Side-chain replacements in a nanobody designed against an IDEAL domain-containing protein

The starting design is a nanobody (VHH) that sets all three of its complementarity-determining regions (CDRs) against an IDEAL domain-containing protein from Bacillaceae. All structures and binding effects described here are computed, and none has been measured.

Target sequence: MLHSYFAVVHPSTLEARYFKNTKVNKLTLHEGDHLHITDQGFYKNGEGWFILTYINEITHVYMSFADIDSYIEKKLLMNAADIEMKASLWQKQIDQALSERNREWFTFVSRKLASLKLANW

Starting nanobody: QVQLQESGGGLVQAGGSLRLSCAASGSNIRFSETDWDRQAPGKQRELVATILTIGIIFYADSVKGRFTISRDNAKNTVYLQMNSLKPEDTAVYYCNAGKFLPSGGALQYWGQGTQVTVSS

The predicted pose of the binder on its target:
């Protein structure tokens, strides 16, 4: 089920569409928000698929798959397994940057790792 | 230029099986959605199965439990395994695929269709 769990790893906000009360609405996703994307949904002609999605295990909406898919492709949403893998790789890069005394690389990698840790599962 | 080519259609006895293929050529495009539709003579085109990029799958009720959609990313091909075929499954089967753009539009690609005929 980790493949259906994603987190917002973008340092600012993302806008996503959802369907409620017979119309398409917009909501704002924040860095560190967790999405559980289920296999329940419906197709809305002209708008595509809307997928039942739980946000931070509290709120649920039928979220636009077009938005979800585009954010996954842009690496602004990442699944839990990918987050864990990337965090491990960035941690190794920090260790290497310290060993090589590369201050610019250390700063860059440290910010990347901090962003991933905000998406902690 | 991306092109979709269906294959695997044909004549089969009721209760039999066929596997349809939808191969994409000319690109390494990662489709957001790939669908199989069908259209029988004199009837409206209907959605049969859908597979999304993250592996979420939907089936029409009429084929659930008998048909299986799958994807082989290495071959850039989507399959429709059709088991326990019935005469009612006789139709032209079409694959179509789309990619949602960050800018809000979509790219759409259609196949030419492959005939499936199920005899009683």
């Amino acid at each position: 089920m980790l493949h259906s769990y994603f987190a917002v790893v973008h340092p600012s906000t993302l806008e996503a569409r959802y369907f409620k009360n017979t119309k398409v609405n917009k909501l704002t996703l924040h860095e560190g928000d967790h999405l559980h994307i289920t296999d329940q949904g419906f197709y809305k002609n002209g708008e595509g698929w809307f997928i039942l999605t739980y946000i931070n295990e509290i709120t649920h909406v039928y979220m636009s798959f077009a938005d979800i898919d585009s954010y996954i492709e842009k690496k602004l949403l990442m699944n839990a397994a990918d987050i864990e893998m990337k965090a491990s790789l960035w941690q190794k890069q920090i260790d290497q940057a310290l060993s090589e005394r590369n201050r610019e690389w250390f700063t860059f990698v440290s910010r990347k790792l901090a962003s991933l840790k905000l998406a902690n599962w | 230029q991306v092109q979709l080519q269906e294959s695997g259609g044909g004549l089969v006895q009721a209760g039999g099986s066929l596997r349809l293929s939808c191969a994409a050529s000319g690109s390494n495009i990662r489709f957001s959605e790939t669908d199989w539709d069908r259209q029988a003579p004199g009837k409206q085109r209907e959605l049969v199965a859908t597979i999304l990029t993250i592996g979420i799958i939907f089936y029409a009720d009429s084929v659930k439990g008998r048909f299986t959609i799958s994807r082989d990313n290495a071959k850039n091909t989507v399959y429709l395994q059709m088991n326990s075929l019935k005469p009612e499954d006789t139709a032209v089967y079409y694959c179509n695929a789309g990619k949602f753009l960050p800018s809000g539009g979509a790219l759409q690609y259609w196949g030419q269709g492959t005939q499936v005929t199920v005899s009683s």

Residues are numbered sequentially along each chain, without an antibody numbering scheme. CDR2 covers a largely hydrophobic target patch formed by the strand residues Ile37, Trp49 and Ile51 and the helical Phe65. CDR1 and CDR2 both hydrogen bond to the target's Asp69, while CDR3 follows the same helical stretch from Ala66 to Lys74.

1. R30K, in CDR1, is predicted to be tolerated, with no change in rank. The binder's Arg30 only grazes the target's Asp69, and lysine finds no lasting contact, while the binder's Phe100 gains one with Asp69. With so little contact to lose, either basic residue seems to serve. The starting design is kept.

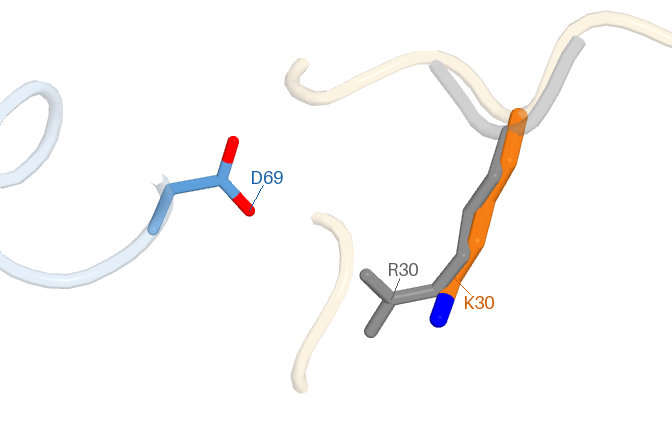
R30K beside Asp69, with the old side chain in gray, the new one in orange and the target residue in blue. In every panel, a dashed line is a polar contact in that particular model; only those that persist from model to model count as bonds in the text.

2. T50L/F58V, in CDR2, brings a large predicted loss. The binder's Thr50 rests on the target's Trp49, and its Phe58 spans Asp39, Gln40, Gly41, Trp49 and Ile51. The variant cannot be placed reliably. Losing the broad aromatic surface is a plausible cause, but the two effects cannot be separated.

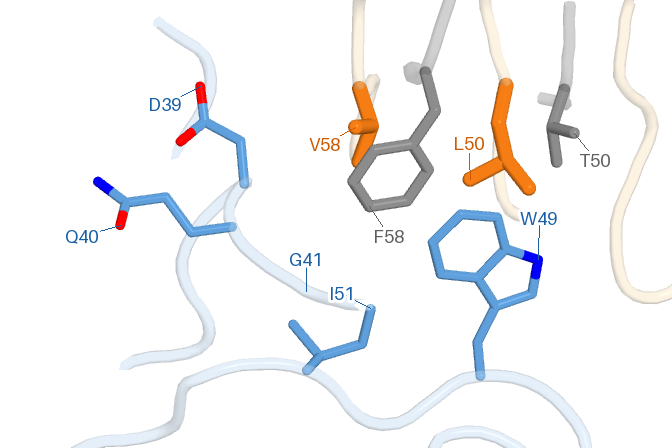
T50L/F58V with the target's Asp39, Gln40, Gly41, Trp49 and Ile51.

3. L52F, in CDR2, is predicted to be highly damaging. The binder's Leu52 lies against the target's Phe65, and phenylalanine yields no dependable model of the complex. Both side chains are hydrophobic, so the bulk or rigidity of the ring may be responsible.

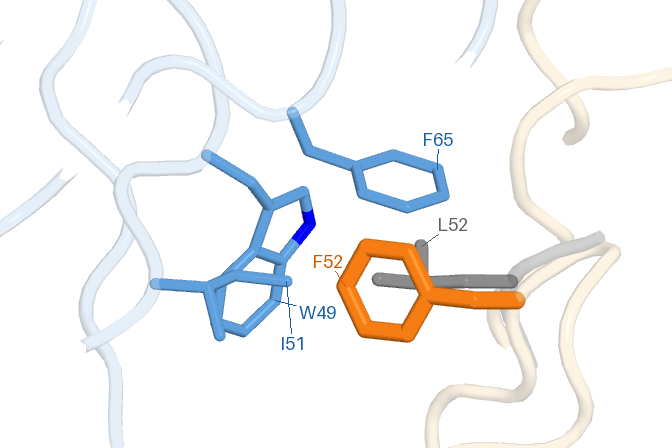
L52F with the target's Trp49, Ile51 and Phe65.

4. With K99R, in CDR3, predicted affinity is essentially unchanged. Lysine and arginine each form a salt bridge to the target's Glu73, suggesting that either positive group suits this site. Lys99 stays in the binder.

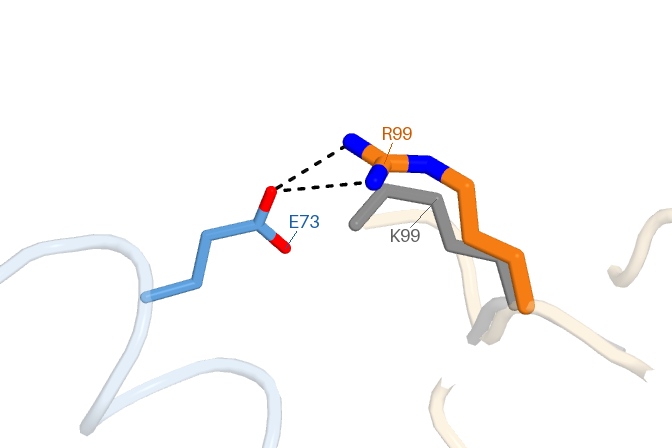
K99R opposite the target's Glu73.

5. I56H, in CDR2, ranks lower than the starting design. The binder's Ile56 leans on Asp39 in a target loop. Histidine could in principle hydrogen bond to that carboxylate, but no trustworthy arrangement emerges.

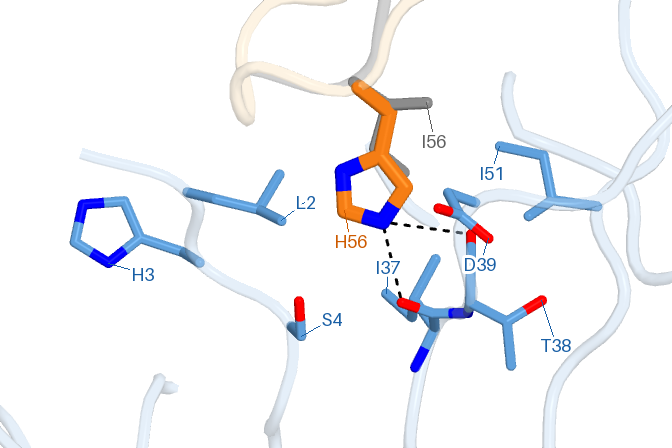
I56H near the target's Ile37, Thr38, Asp39 and Ile51.

6. I56N is expected to hurt as well. Asparagine also leaves the placement uncertain, where isoleucine sits against the target's Asp39. Taken together, the two polar replacements suggest that nonpolar packing matters here despite the acidic neighbor.

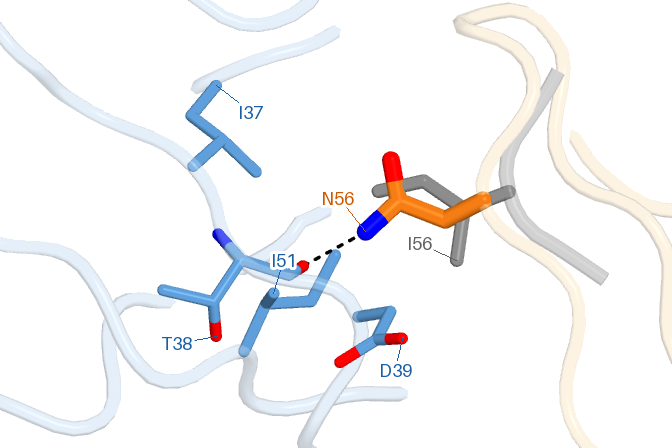
I56N with the target's Ile37, Thr38, Asp39 and Ile51.

7. Predicted affinity is far lower with F58D, and the complex is too uncertain to assign new contacts. The replacement removes the ring covering the target's Gly41, Trp49 and Ile51, and probably adds an unfavorable negative charge near its Asp39.

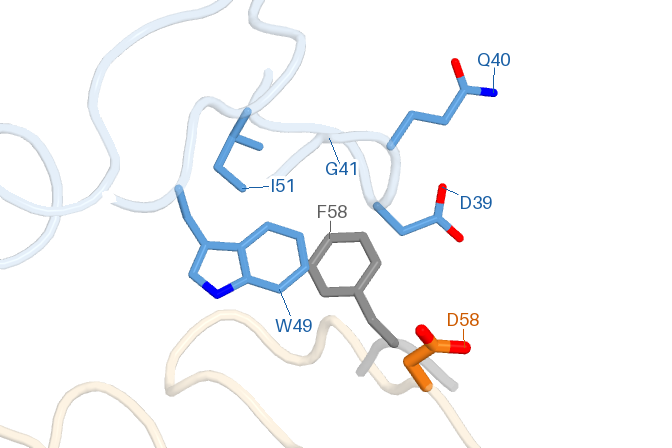
F58D among the target's Asp39, Gly41, Trp49 and Ile51.

8. T53S, in CDR2, is predicted to be advantageous and gives the best design so far. Threonine and serine both hydrogen bond to the target's Asp69, so the contacts do not explain the gain. Shedding a methyl group may let the hydroxyl settle more easily.

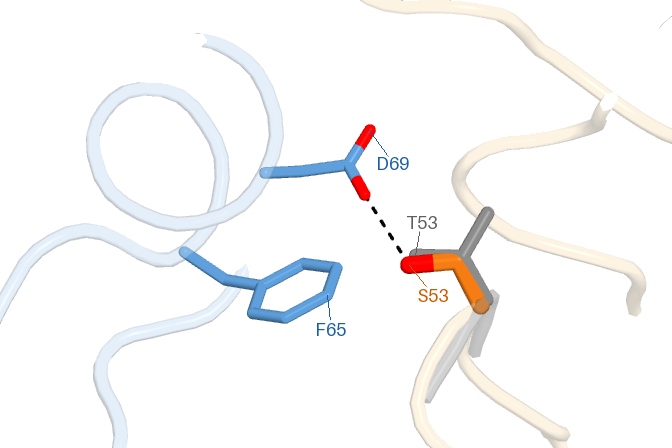
T53S beside the target's Phe65 and Asp69.

9. Adding I54Y, in CDR2, to the T53S design produces a large predicted loss. The binder's Ile54 nestles among the target's Phe6, Ile37 and Phe65, whereas the tyrosine variant has no reliable placement. This hydrophobic cluster may not accommodate a larger ring with a polar tip.

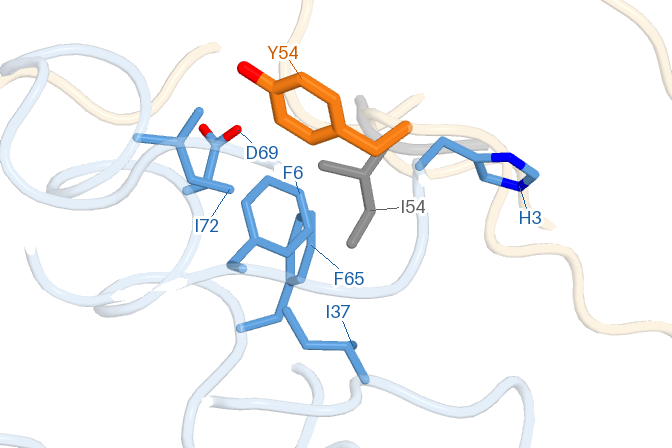
I54Y with nearby target residues, including Phe6, Ile37 and Phe65.

10. E33Q, in CDR1, ranks higher and is carried forward with T53S. The binder's Glu33 hydrogen bonds to the target's Trp49, while glutamine only brushes Tyr43 and Trp49. Meanwhile, the binder's Phe100 gains contact with the target's Phe65 and Asp69. Removing a charge beside an aromatic surface may be worth more than the lost bond.

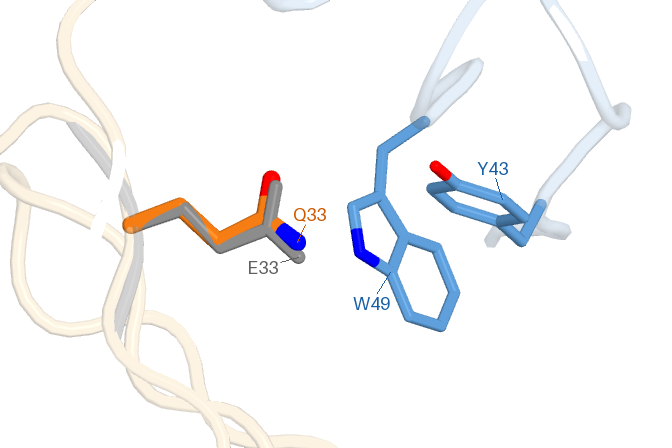
E33Q next to the target's Tyr43 and Trp49.

11. G98K/P102L, in CDR3, gives a predicted gain, and both replacements join the best design so far. The binder's Gly98 has no stable contact, whereas lysine just reaches the target's Tyr43. Leucine exchanges proline's contact with the target's Lys74 for one with Tyr71. Elsewhere, the binder's Arg30 goes from a salt bridge with Glu73 to simple packing, its Phe58 leaves Asp39, and its Phe100 leaves Phe65. Leucine against an aromatic ring is plausibly favorable, but neither replacement is tested alone.

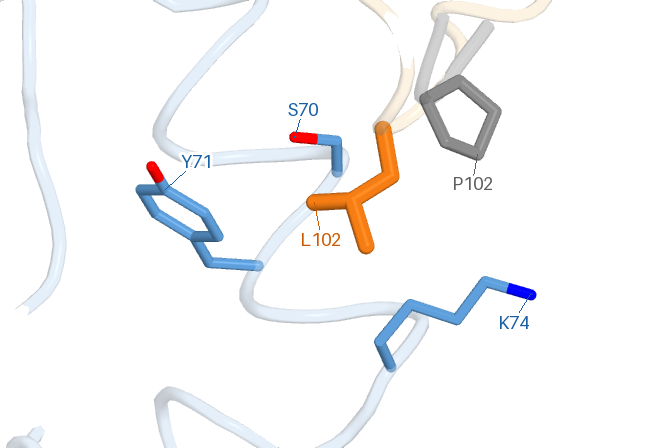
P102L with the target's Ser70, Tyr71 and Lys74.

12. S53Q is predicted to be tolerated, ranking about level, and is not adopted. Serine's hydrogen bond to the target's Asp69 gives way to glancing contact with Phe65 and Asp69. Other changes may compensate: the binder's Arg30 regains its salt bridge to Glu73, and its Leu52 and Phe100 meet Ile51 and Phe65, respectively.

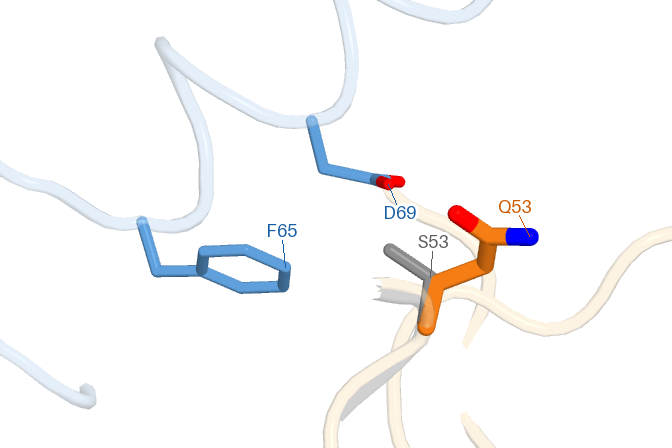
S53Q near the target's Phe65 and Asp69.

13. F58R ranks far lower than the best design so far. Arginine hydrogen bonds to the backbone of the target's Asp39 but gives up the ring's packing on Gly41, Trp49 and Ile51. The binder's Ser32, Thr50 and Ile54 also lose packing, although its Arg30, Gln33 and Leu52 gain contacts. The new interactions apparently cannot make up for the aromatic ring.

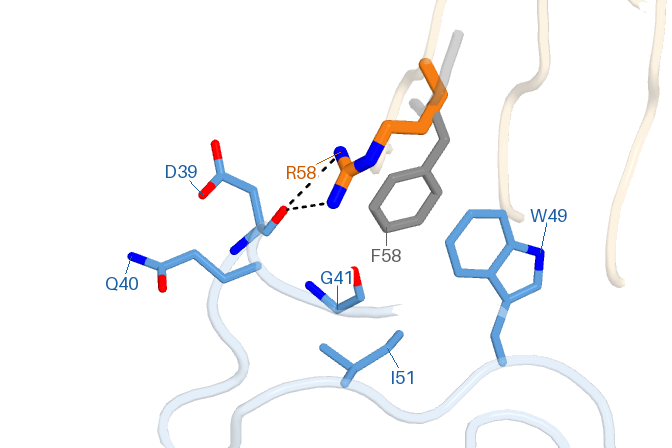
F58R with the target's Asp39, Gly41, Trp49 and Ile51.

14. L52M/F100N, spanning CDR2 and CDR3, is predicted to be strongly damaging. Methionine keeps leucine's contact with the target's Phe65 and adds Trp49 and Ile51, while asparagine, like phenylalanine, rests on Ala66. The binder's Ser32 loses packing against Asp69, but other contacts appear, so the contacts explain little. The loss of hydrophobic surface at position 100 may contribute.

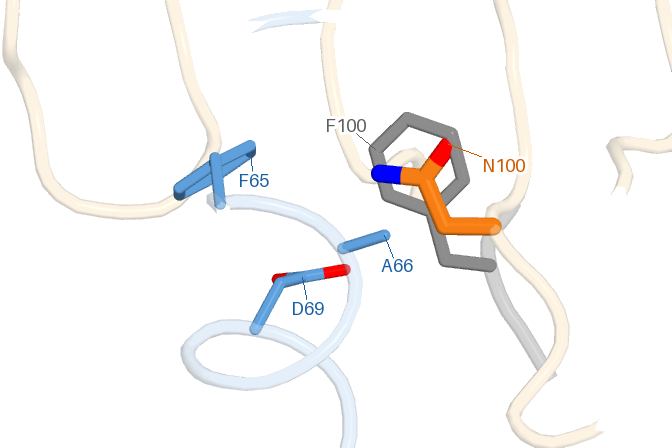
F100N with the target's Phe65, Ala66 and Asp69.

15. S53E leaves the ranking about the same, and serine is retained. In place of the hydrogen bond, glutamate puts a negative charge close to the target's Asp69. The expected repulsion may be offset by the binder's Phe100, which gains contact with the target's Phe65 and Asp69.

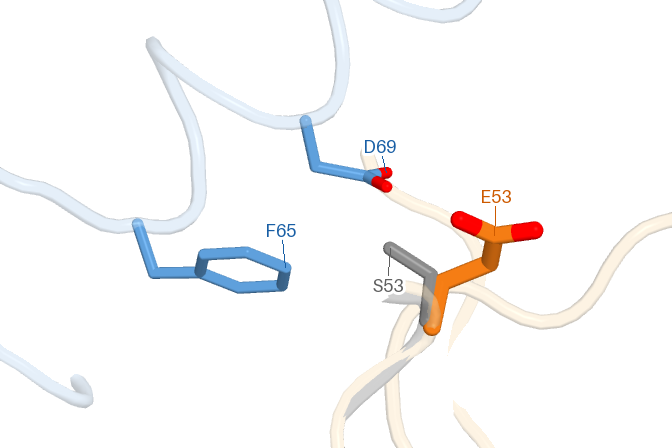
S53E alongside the target's Phe65 and Asp69.

16. Q33V/F100L is expected to hurt considerably. Valine trades glutamine's faint contact with the target's Trp49 for packing on Phe65, and leucine keeps phenylalanine's contact with Ala66 while adding Phe65. CDR2 gains contacts, but the binder's Arg30 and Ser32 lose their packing against Glu73 and Asp69. CDR1 may therefore sit less well, though neither replacement can be singled out.

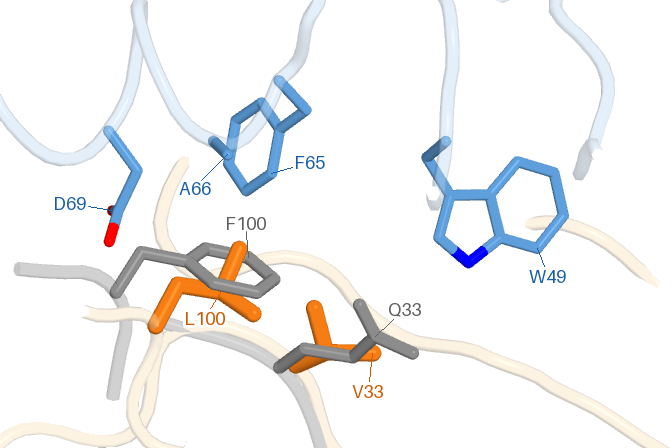
Q33V/F100L with the target's Trp49, Phe65, Ala66 and Asp69.

17. For L52M/G55Y, in CDR2, predicted affinity is lower. Methionine again extends from the target's Phe65 to Trp49 and Ile51. The binder's Gly55 skims the target's Leu2, whereas tyrosine holds no persistent contact. The loop may need glycine's backbone freedom, but methionine could also be at fault.

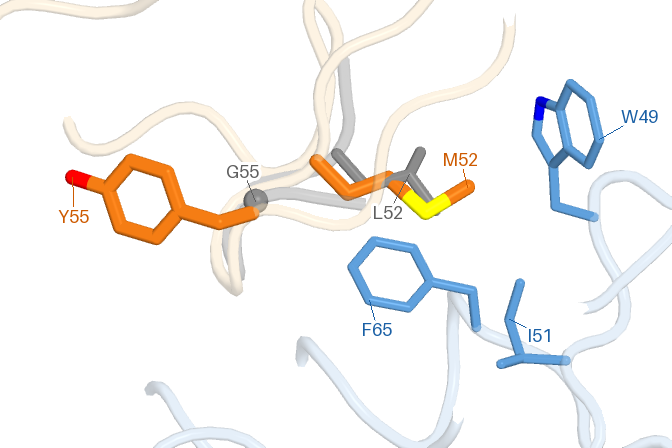
L52M/G55Y with the target's Trp49, Ile51 and Phe65.

18. S53L results in a large predicted loss. Leucine cannot make serine's hydrogen bond to the target's Asp69 and only lightly touches it and Phe65. The binder's Arg30 also loses a salt bridge to Asp69 and contact with Glu73, despite added packing elsewhere. Since glutamine and glutamate are tolerated, polarity seems to matter more here than size or that particular bond.

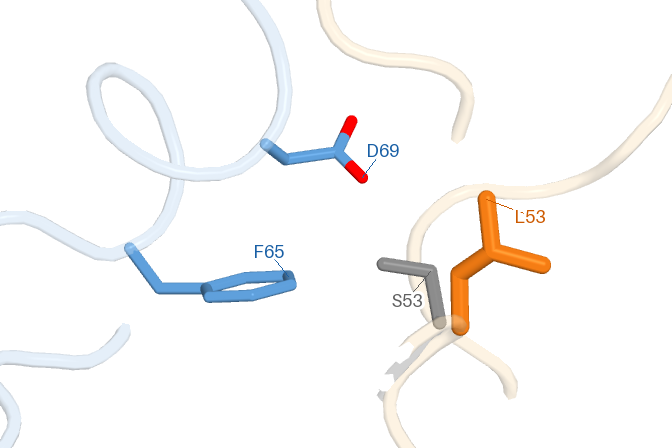
S53L next to the target's Phe65 and Asp69.

The best design overall is design 11, which carries E33Q/T53S/G98K/P102L. It ranks far higher than the starting design, and its interface is predicted with confidence.

Final nanobody: QVQLQESGGGLVQAGGSLRLSCAASGSNIRFSQTDWDRQAPGKQRELVATILSIGIIFYADSVKGRFTISRDNAKNTVYLQMNSLKPEDTAVYYCNAKKFLLSGGALQYWGQGTQVTVSS

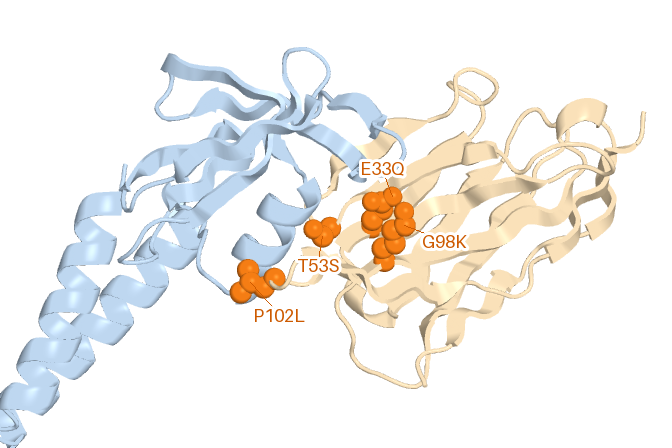
The final complex, with the target in pale blue, the binder in pale orange and the side chains that differ from the start as orange spheres.

Against this target, the predictions favor a closely fitted hydrophobic CDR2. The binder's aromatic Phe58 covers the target's Gly41, Trp49 and Ile51, with Thr50 also resting on Trp49. Aliphatic side chains complete the surface: the binder's Leu52 on Phe65, its Ile54 among Phe6, Ile37 and Phe65, and its Ile56 against Asp39.

Around this core, they favor polar or basic partners for the target's acidic helix. The binder's Arg30, Ser32 and Ser53 engage Asp69, and lysine or arginine at position 99 pairs with Glu73. Glutamine is preferred to glutamate at binder position 33, and Lys98 and Leu102 are favored as a pair. Phe100, on the target's Ala66, is worth keeping, although it is only ever replaced alongside another residue. The changes predicted to hurt, and so best avoided, are the bulky aromatics at positions 52 and 54, leucine at 53, polar residues at 56, and a charge of either sign at 58.